Mutations in an antibody Fv against a FeoA-like domain

A tryptophan at the start of a helix is the most distinctive residue of this site on the target, a ferrous iron transporter FeoA-like domain-containing protein. A strand and a short loop lead into the helix, which continues with polar, charged and aromatic side chains.

The target sequence is: MSGKPLVRLNPGDDAKVERINAGWNATKRLYEMGLNTGAKFKVVKNDRGPIILSLSGNKIAIGRGLAQKIMVNE

The binder is an antibody Fv, with these starting sequences: VH: QVQLVQSGAEVKKPGASVKVSCKASGYTFTVLMMNWVRQAPGQGLEWMGEIILGVGRTYYDEKFQGRVTMTRDTSISTAYMELSRLRSDDTAVYYCARHVIEGGELKVYWGQGTTVTVSS VL: DIQMTQSPSFLSASVGDRVTITCRASQSISYELAWYQQKPEKAPKRLIYKADNLDSGVPSRFSGSGSGTEFTLTISSLQPEDFATYYCQQSEEKPYTFGQGTKLEIK

Here is the predicted structure of the unmutated complex.
Amino acid sequence: MSGKPLVRLNPGDDAKVERINAGWNATKRLYEMGLNTGAKFKVVKNDRGPIILSLSGNKIAIGRGLAQKIMVNE
Amino acid sequence: QVQLVQSGAEVKKPGASVKVSCKASGYTFTVLMMNWVRQAPGQGLEWMGEIILGVGRTYYDEKFQGRVTMTRDTSISTAYMELSRLRSDDTAVYYCARHVIEGGELKVYWGQGTTVTVSS
Amino acid sequence: DIQMTQSPSFLSASVGDRVTITCRASQSISYELAWYQQKPEKAPKRLIYKADNLDSGVPSRFSGSGSGTEFTLTISSLQPEDFATYYCQQSEEKPYTFGQGTKLEIK
Repeated sequence: MSGKPLVRLNPGDDAKVERINAGWNATKRLYEMGLNTGAKFKVVKNDRGPIILSLSGNKIAIGRGLAQKIMVNE
Repeated sequence: QVQLVQSGAEVKKPGASVKVSCKASGYTFTVLMMNWVRQAPGQGLEWMGEIILGVGRTYYDEKFQGRVTMTRDTSISTAYMELSRLRSDDTAVYYCARHVIEGGELKVYWGQGTTVTVSS
Repeated sequence: DIQMTQSPSFLSASVGDRVTITCRASQSISYELAWYQQKPEKAPKRLIYKADNLDSGVPSRFSGSGSGTEFTLTISSLQPEDFATYYCQQSEEKPYTFGQGTKLEIK
């Protein structure tokens, strides 16, 4: 209900993961990267390719299909 | 070794509530989610919902929305499922099931099940 | 919600038979499907994950195949301990629905 897909954020935005609407294996991969429910991050790059996030001092890349399934709040 | 131990069988009257516990051991409690699944006598498996163990956020199947509450207490590594306004068709075995990451793969572990009988 | 439909619902077979159980999803779930075996009064046991990966400790006579909307569990030569109820479950999107089950009994 609340929040919007991660794919719709802009570079420089700060956000928090609200919920993950992906399957179990995708959720496992996100958890291993630290991008689980409640994680806070900043968008570094969002153009035509993978979305680059800054998370706890690390940069991670999220494919756009998966980013559509990650609901976030600013 | 990962283990889930559930609370014992319950007999309830219609309109009451039941709270089933699921104590986890053998793995970091706050990793990933706990699922709850039920099975009425002679029927199939029914996914009820999940709780994200680290933060406590829940997702419930629409069928149970408004009657189910899933919680956890990280200090005692225990998850809970409470179902209110019980009806006779809530008679079922209730399972907790947990995903863990072992060897780079998702593994699933199940509790032994808790029988809840709702009868007048 | 994604509906999972198994067929057949009931199957009678003999030791040594090759059996096939199918599971159809109402929309694509890619390869996000698991197969479970359940014996009376026991918790389900996962046999196959991600459509065709055999879980550890599961005998090689079990195999899974399929992707998208159509999936198959095959038991190549039935053993006495294989008489049980089998369920598919999708894990692509919540709610993570089960098929209705296939009961496999001795002929």

Nothing here is measured in a lab: the structures are predicted, and each effect is judged from the computed interface. Residues are numbered sequentially along each chain, without an antibody numbering scheme. Each mutant is compared with the parent, meaning the best design so far. The first parent is the starting design, which cannot be placed on the target with confidence.

Light-chain Q89F+E92H is predicted to be deleterious. Both mutations lie in CDR-L3, where an amide gives way to an aromatic ring and an acid to a mostly neutral histidine. Neither parent nor mutant docks reliably, so contacts cannot explain the loss or assign it to either mutation. The parent stays.

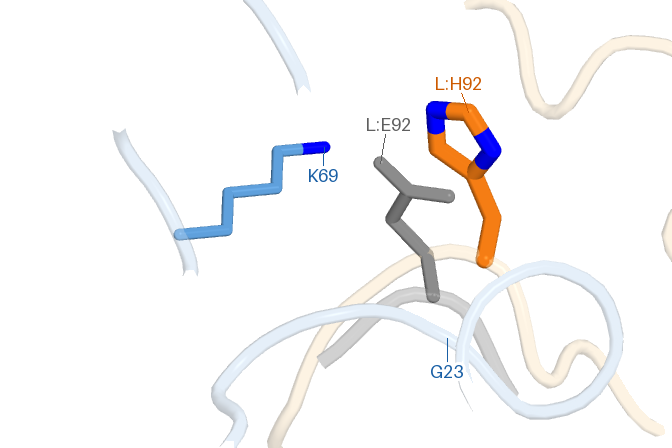
Light-chain E92H with target G23 and K69, showing the old side chain in gray, the new one in orange and target residues in blue. Dashes in these pictures mark polar contacts in a single prediction; only those that persist from model to model count as bonds in the text.

Heavy-chain V31S ranks worse than the parent and is dropped. It trades a branched hydrophobic side chain in CDR-H1 for a smaller, polar one. The loss of nonpolar surface may matter, but the placement remains too uncertain to tie the result to a contact.

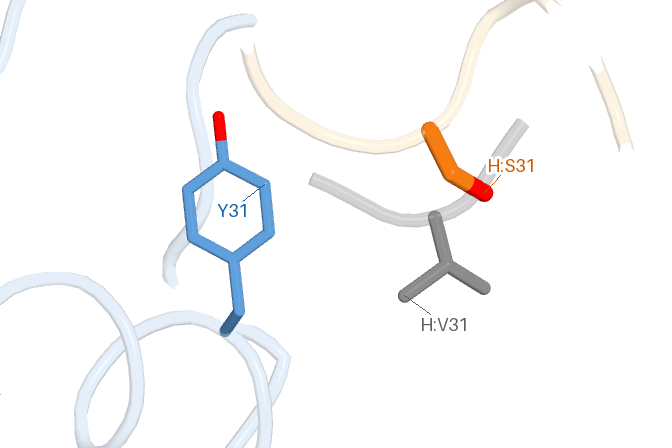
Heavy-chain V31S, shown with target Y31.

Light-chain Y96D is a predicted loss. A large aromatic residue in CDR-L3 becomes a short carboxylate, which offers less packing surface and is costly to bury. There is no dependable model of the complex before or after, so the cause stays open, and the tyrosine is retained.

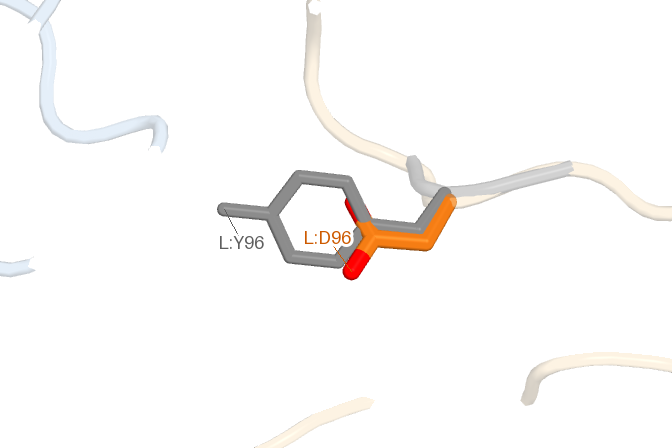
Light-chain Y96D, with the parent laid onto the mutant's pose and no target residue near enough to draw.

Heavy-chain V55S + light-chain K50Y is predicted to be neutral. Unlike the parent, this mutant has contacts that can be read: heavy-chain S55 in CDR-H2 rests against target T37, and light-chain Y50 in CDR-L2 lies against target N25 in the helix. These contacts bring no better ranking, and neither mutation is carried forward.

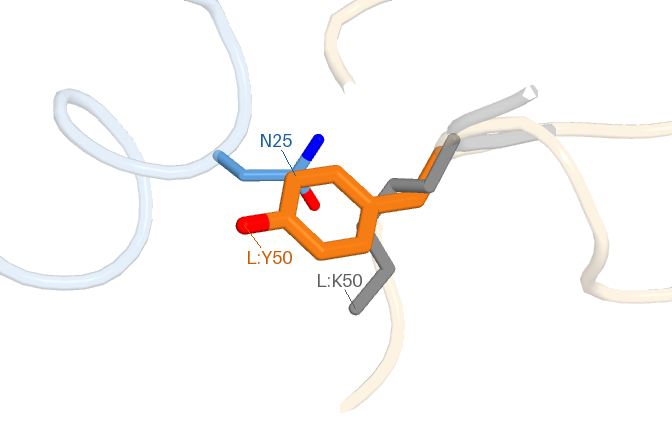
Light-chain K50Y, shown with target N25.

Heavy-chain T30Y is predicted to be damaging. The mutation keeps a hydroxyl at this CDR-H1 position but puts it on a much larger, aromatic side chain. Like the parent, the mutant lacks a trustworthy pose, leaving no structural explanation. It is set aside.

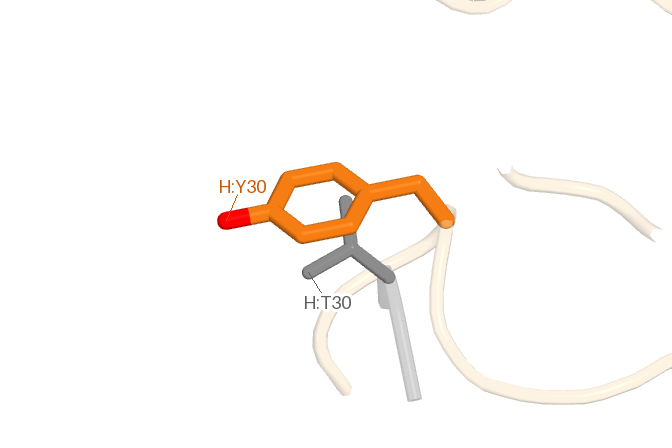
Heavy-chain T30Y, with no target residue close enough to be drawn.

Heavy-chain T30F + light-chain Q89W+S91L ranks worse. All three mutations replace polar residues with larger hydrophobic ones, one in CDR-H1 and two in CDR-L3. The added bulk does not settle the Fv on the target, and the effects of the three cannot be separated. The starting design remains the parent.

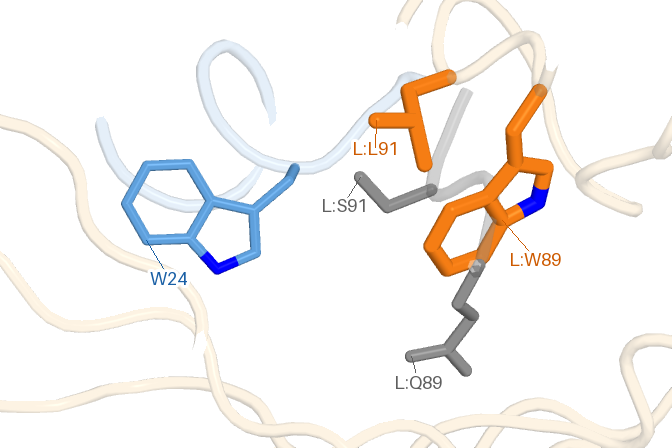
Light-chain S91L and Q89W, shown with target W24.

Heavy-chain E105Q + light-chain S91F+E92T is predicted to be deleterious. It removes a negative charge from each of CDR-H3 and CDR-L3 and puts a ring at light-chain position 91. The docking is still unresolved, so no contact accounts for the result, and none of the three is kept.

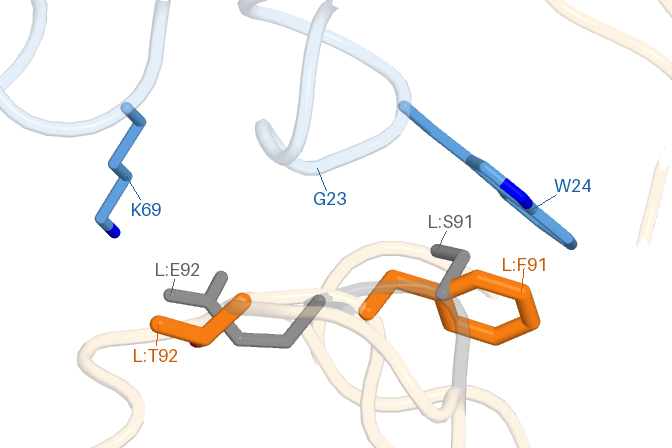
Light-chain E92T and S91F, shown with target G23, W24 and K69.

Light-chain S91G ranks far better and becomes the parent. The Fv now takes a well-defined position, in which the backbone of light-chain G91 in CDR-L3 hydrogen-bonds to the backbone of target W24. Such a bond needs the two main chains to come close. Glycine has no side chain and can adopt backbone angles that other residues disfavor, so it probably supplies the room or the loop shape for that approach. As the only mutation here, it earns the credit for the large predicted gain.

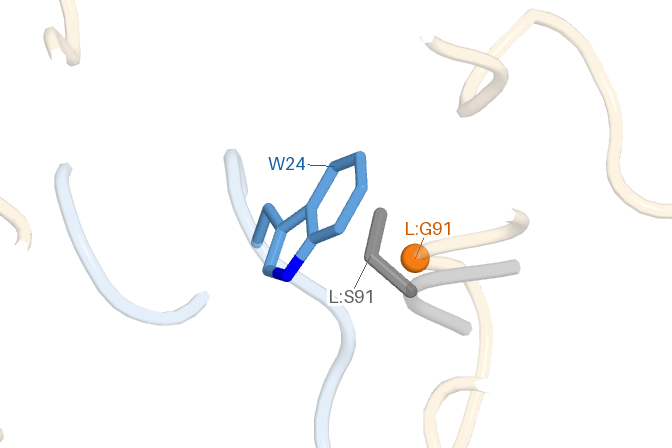
Light-chain S91G, shown with target W24.

Heavy-chain I101R is predicted to destabilize the complex severely. In the parent, this CDR-H3 isoleucine lies against target K28, whose long hydrocarbon stem makes a reasonable partner for a nonpolar side chain. With arginine, the Fv can no longer be placed reliably. A likely reason is that a longer, positively charged residue both crowds and repels the lysine. The isoleucine stays.

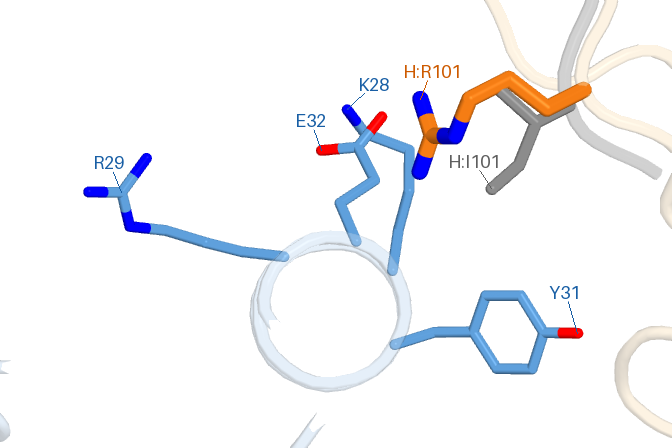
Heavy-chain I101R, with the mutant laid onto the parent's pose and target K28, R29, Y31 and E32 drawn.

Heavy-chain I52N+R57H+Y59F, all in CDR-H2, is predicted to be beneficial. Heavy-chain I52 only grazes target T37, whereas the asparagine hydrogen-bonds to target Y31 and T37. At position 57, histidine gives up the arginine's salt bridge to target E18, but keeps the packing against that residue and the hydrogen bond to its backbone, and also leans on target R19. Heavy-chain Y59 makes marginal contact with target N21, and the phenylalanine has no consistent partner. Nearby, heavy-chain T58 gains a backbone hydrogen bond to target R19.

The loop seems to fit better along the target strand, with the new interactions outweighing the lost salt bridge, although no single mutation can be credited. All three pass into the new parent.

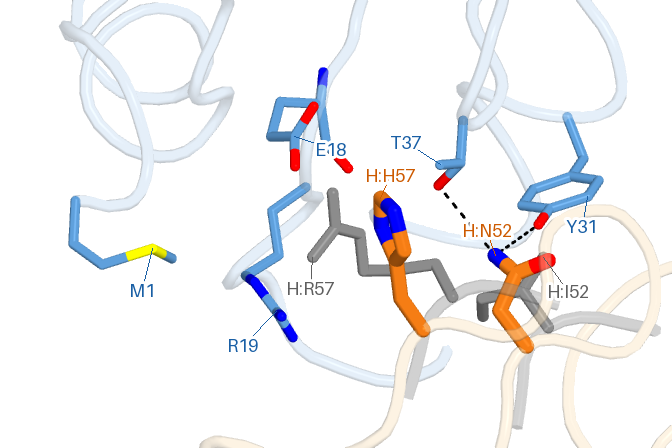
Heavy-chain R57H and I52N, shown with target M1, E18, R19, Y31 and T37.

Heavy-chain N52L+I101N ranks worse. Leucine cannot make the asparagine's side-chain hydrogen bonds to target Y31 and T37, and it only brushes T37, much as isoleucine does. Heavy-chain N101 still lies against target K28 and adds a hydrogen bond to target E32.

The wider interface shifts too. Heavy-chain L32, M33 and H57 gain packing on target K28, T27 and T37, respectively. Packing is lost between heavy-chain H57 and target E18, between light-chain Y31 and target N25, and between light-chain E32 and target W24. The missing polar contacts at position 52 are a plausible cause, but this pair does not isolate them. The parent is unchanged.

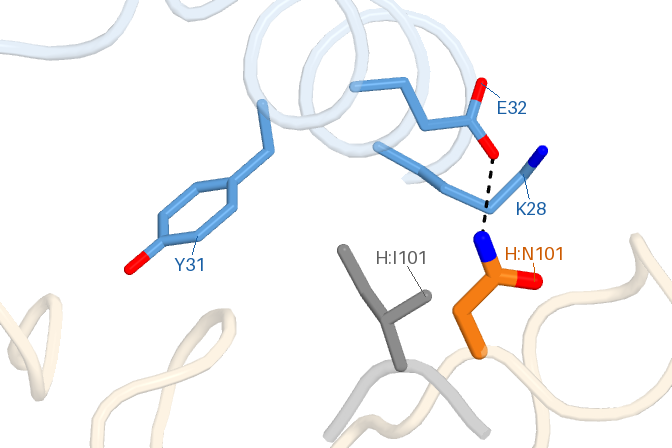
Heavy-chain I101N, shown with target K28, Y31 and E32.

Heavy-chain N52D + light-chain Y96R is predicted to be advantageous. The aspartate keeps a hydrogen bond to target T37 and packs against it, though the bond to target Y31 is gone. The arginine takes over both roles of the tyrosine, hydrogen-bonding to the backbone of target A22 and lying against target W24. Heavy-chain L106 also gains contact with target N25.

Arginine's flat, positively charged tip can interact favorably with a tryptophan ring, which may contribute. The contacts change little, however, and do not reveal which mutation matters more. Both are carried forward.

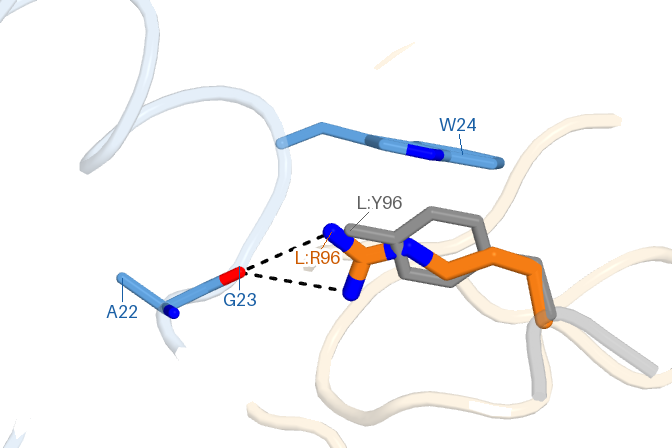
Light-chain Y96R, shown with target A22, G23 and W24.

Heavy-chain L32W brings a large predicted loss. The CDR-H1 leucine rests on target Y31, while the tryptophan spreads across target T27, K28 and Y31. At the same time, heavy-chain V31 loses its packing on target Y31, and heavy-chain L106 loses target N25. The large ring may wedge against the helix and displace other binder residues, so that it touches more of the target while the overall fit suffers. The leucine is kept.

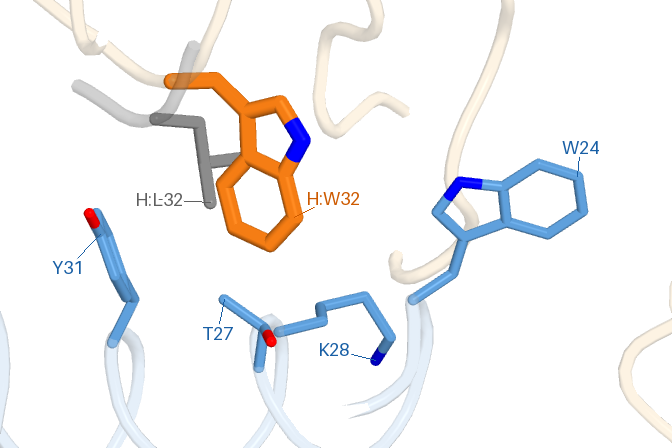
Heavy-chain L32W, shown with target W24, T27, K28 and Y31.

Light-chain G91F ranks far worse. The parent's glycine pairs backbone to backbone with target W24, but with phenylalanine the complex has no dependable arrangement. This supports the inference that the position needs minimal bulk or glycine's flexibility. It also agrees with the earlier mutants carrying leucine or phenylalanine here, although those include other mutations. Glycine remains in the parent.

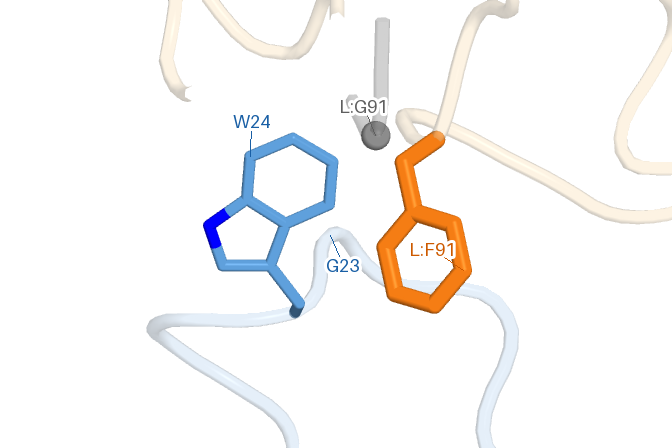
Light-chain G91F, shown with target G23 and W24.

Light-chain E32S is predicted to be tolerated, ranking about level with the parent. The CDR-L1 glutamate hydrogen-bonds to the backbone of target W24 and N25, packs against both and makes a further hydrogen bond to N25. Serine hardly reaches either residue. The packing of heavy-chain L106 on target N25 and the salt bridge from light-chain E92 to target K69 disappear as well. The contacts do not explain why so much can go without a predicted cost. The mutation is not adopted.

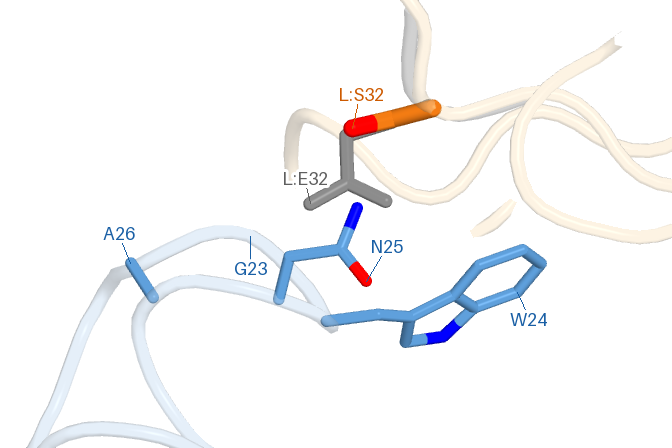
Light-chain E32S, shown with target G23, W24, N25 and A26.

The best design overall carries heavy-chain I52D+R57H+Y59F and light-chain S91G+Y96R. It ranks far better than the starting design, and its interface is predicted with confidence.

Its sequences are: VH: QVQLVQSGAEVKKPGASVKVSCKASGYTFTVLMMNWVRQAPGQGLEWMGEIDLGVGHTFYDEKFQGRVTMTRDTSISTAYMELSRLRSDDTAVYYCARHVIEGGELKVYWGQGTTVTVSS VL: DIQMTQSPSFLSASVGDRVTITCRASQSISYELAWYQQKPEKAPKRLIYKADNLDSGVPSRFSGSGSGTEFTLTISSLQPEDFATYYCQQGEEKPRTFGQGTKLEIK

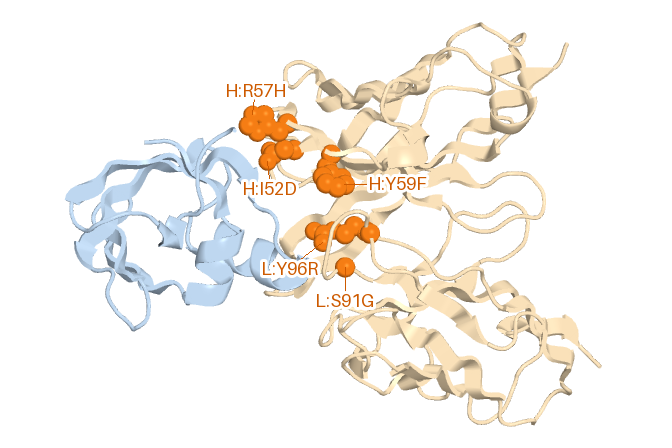
The whole final complex, with the target in pale blue, the binder in pale orange and side chains that differ from the start as orange spheres.

Above all, the predictions favor a close fit around target W24. Glycine at light-chain position 91 is the clearest preference, bonding to that residue's backbone. Light-chain E32, A34, Q89 and R96 and heavy-chain H99 and L106 surround the tryptophan. At light-chain position 96, the favored designs have a long side chain that can both lie against it and donate a hydrogen bond to the backbone of target A22, with arginine in the best one.

Further along the helix, the predictions favor moderately sized hydrophobic residues: heavy-chain V31 and L32 against target Y31, and heavy-chain I101 against target K28. In CDR-H2, they favor a short hydrogen-bonding residue at heavy-chain position 52, aspartate or asparagine, facing target T37, with heavy-chain H57 and T58 along the strand at target E18 and R19. The support for these CDR-H2 choices and for light-chain R96 comes only from combined mutations. Light-chain K94 and E92 extend the modelled interface to the backbone of target I20 and to target K69, although the salt bridge to K69 appears dispensable, as does the glutamate at light-chain position 32.

The predictions most strongly disfavor bulk at light-chain position 91, tryptophan at heavy-chain position 32 and arginine at heavy-chain position 101, opposite the target's lysine. Aspartate at light-chain position 96, serine at heavy-chain position 31 and tyrosine at heavy-chain position 30 also rank worse, though they are tested only in designs whose placement is uncertain.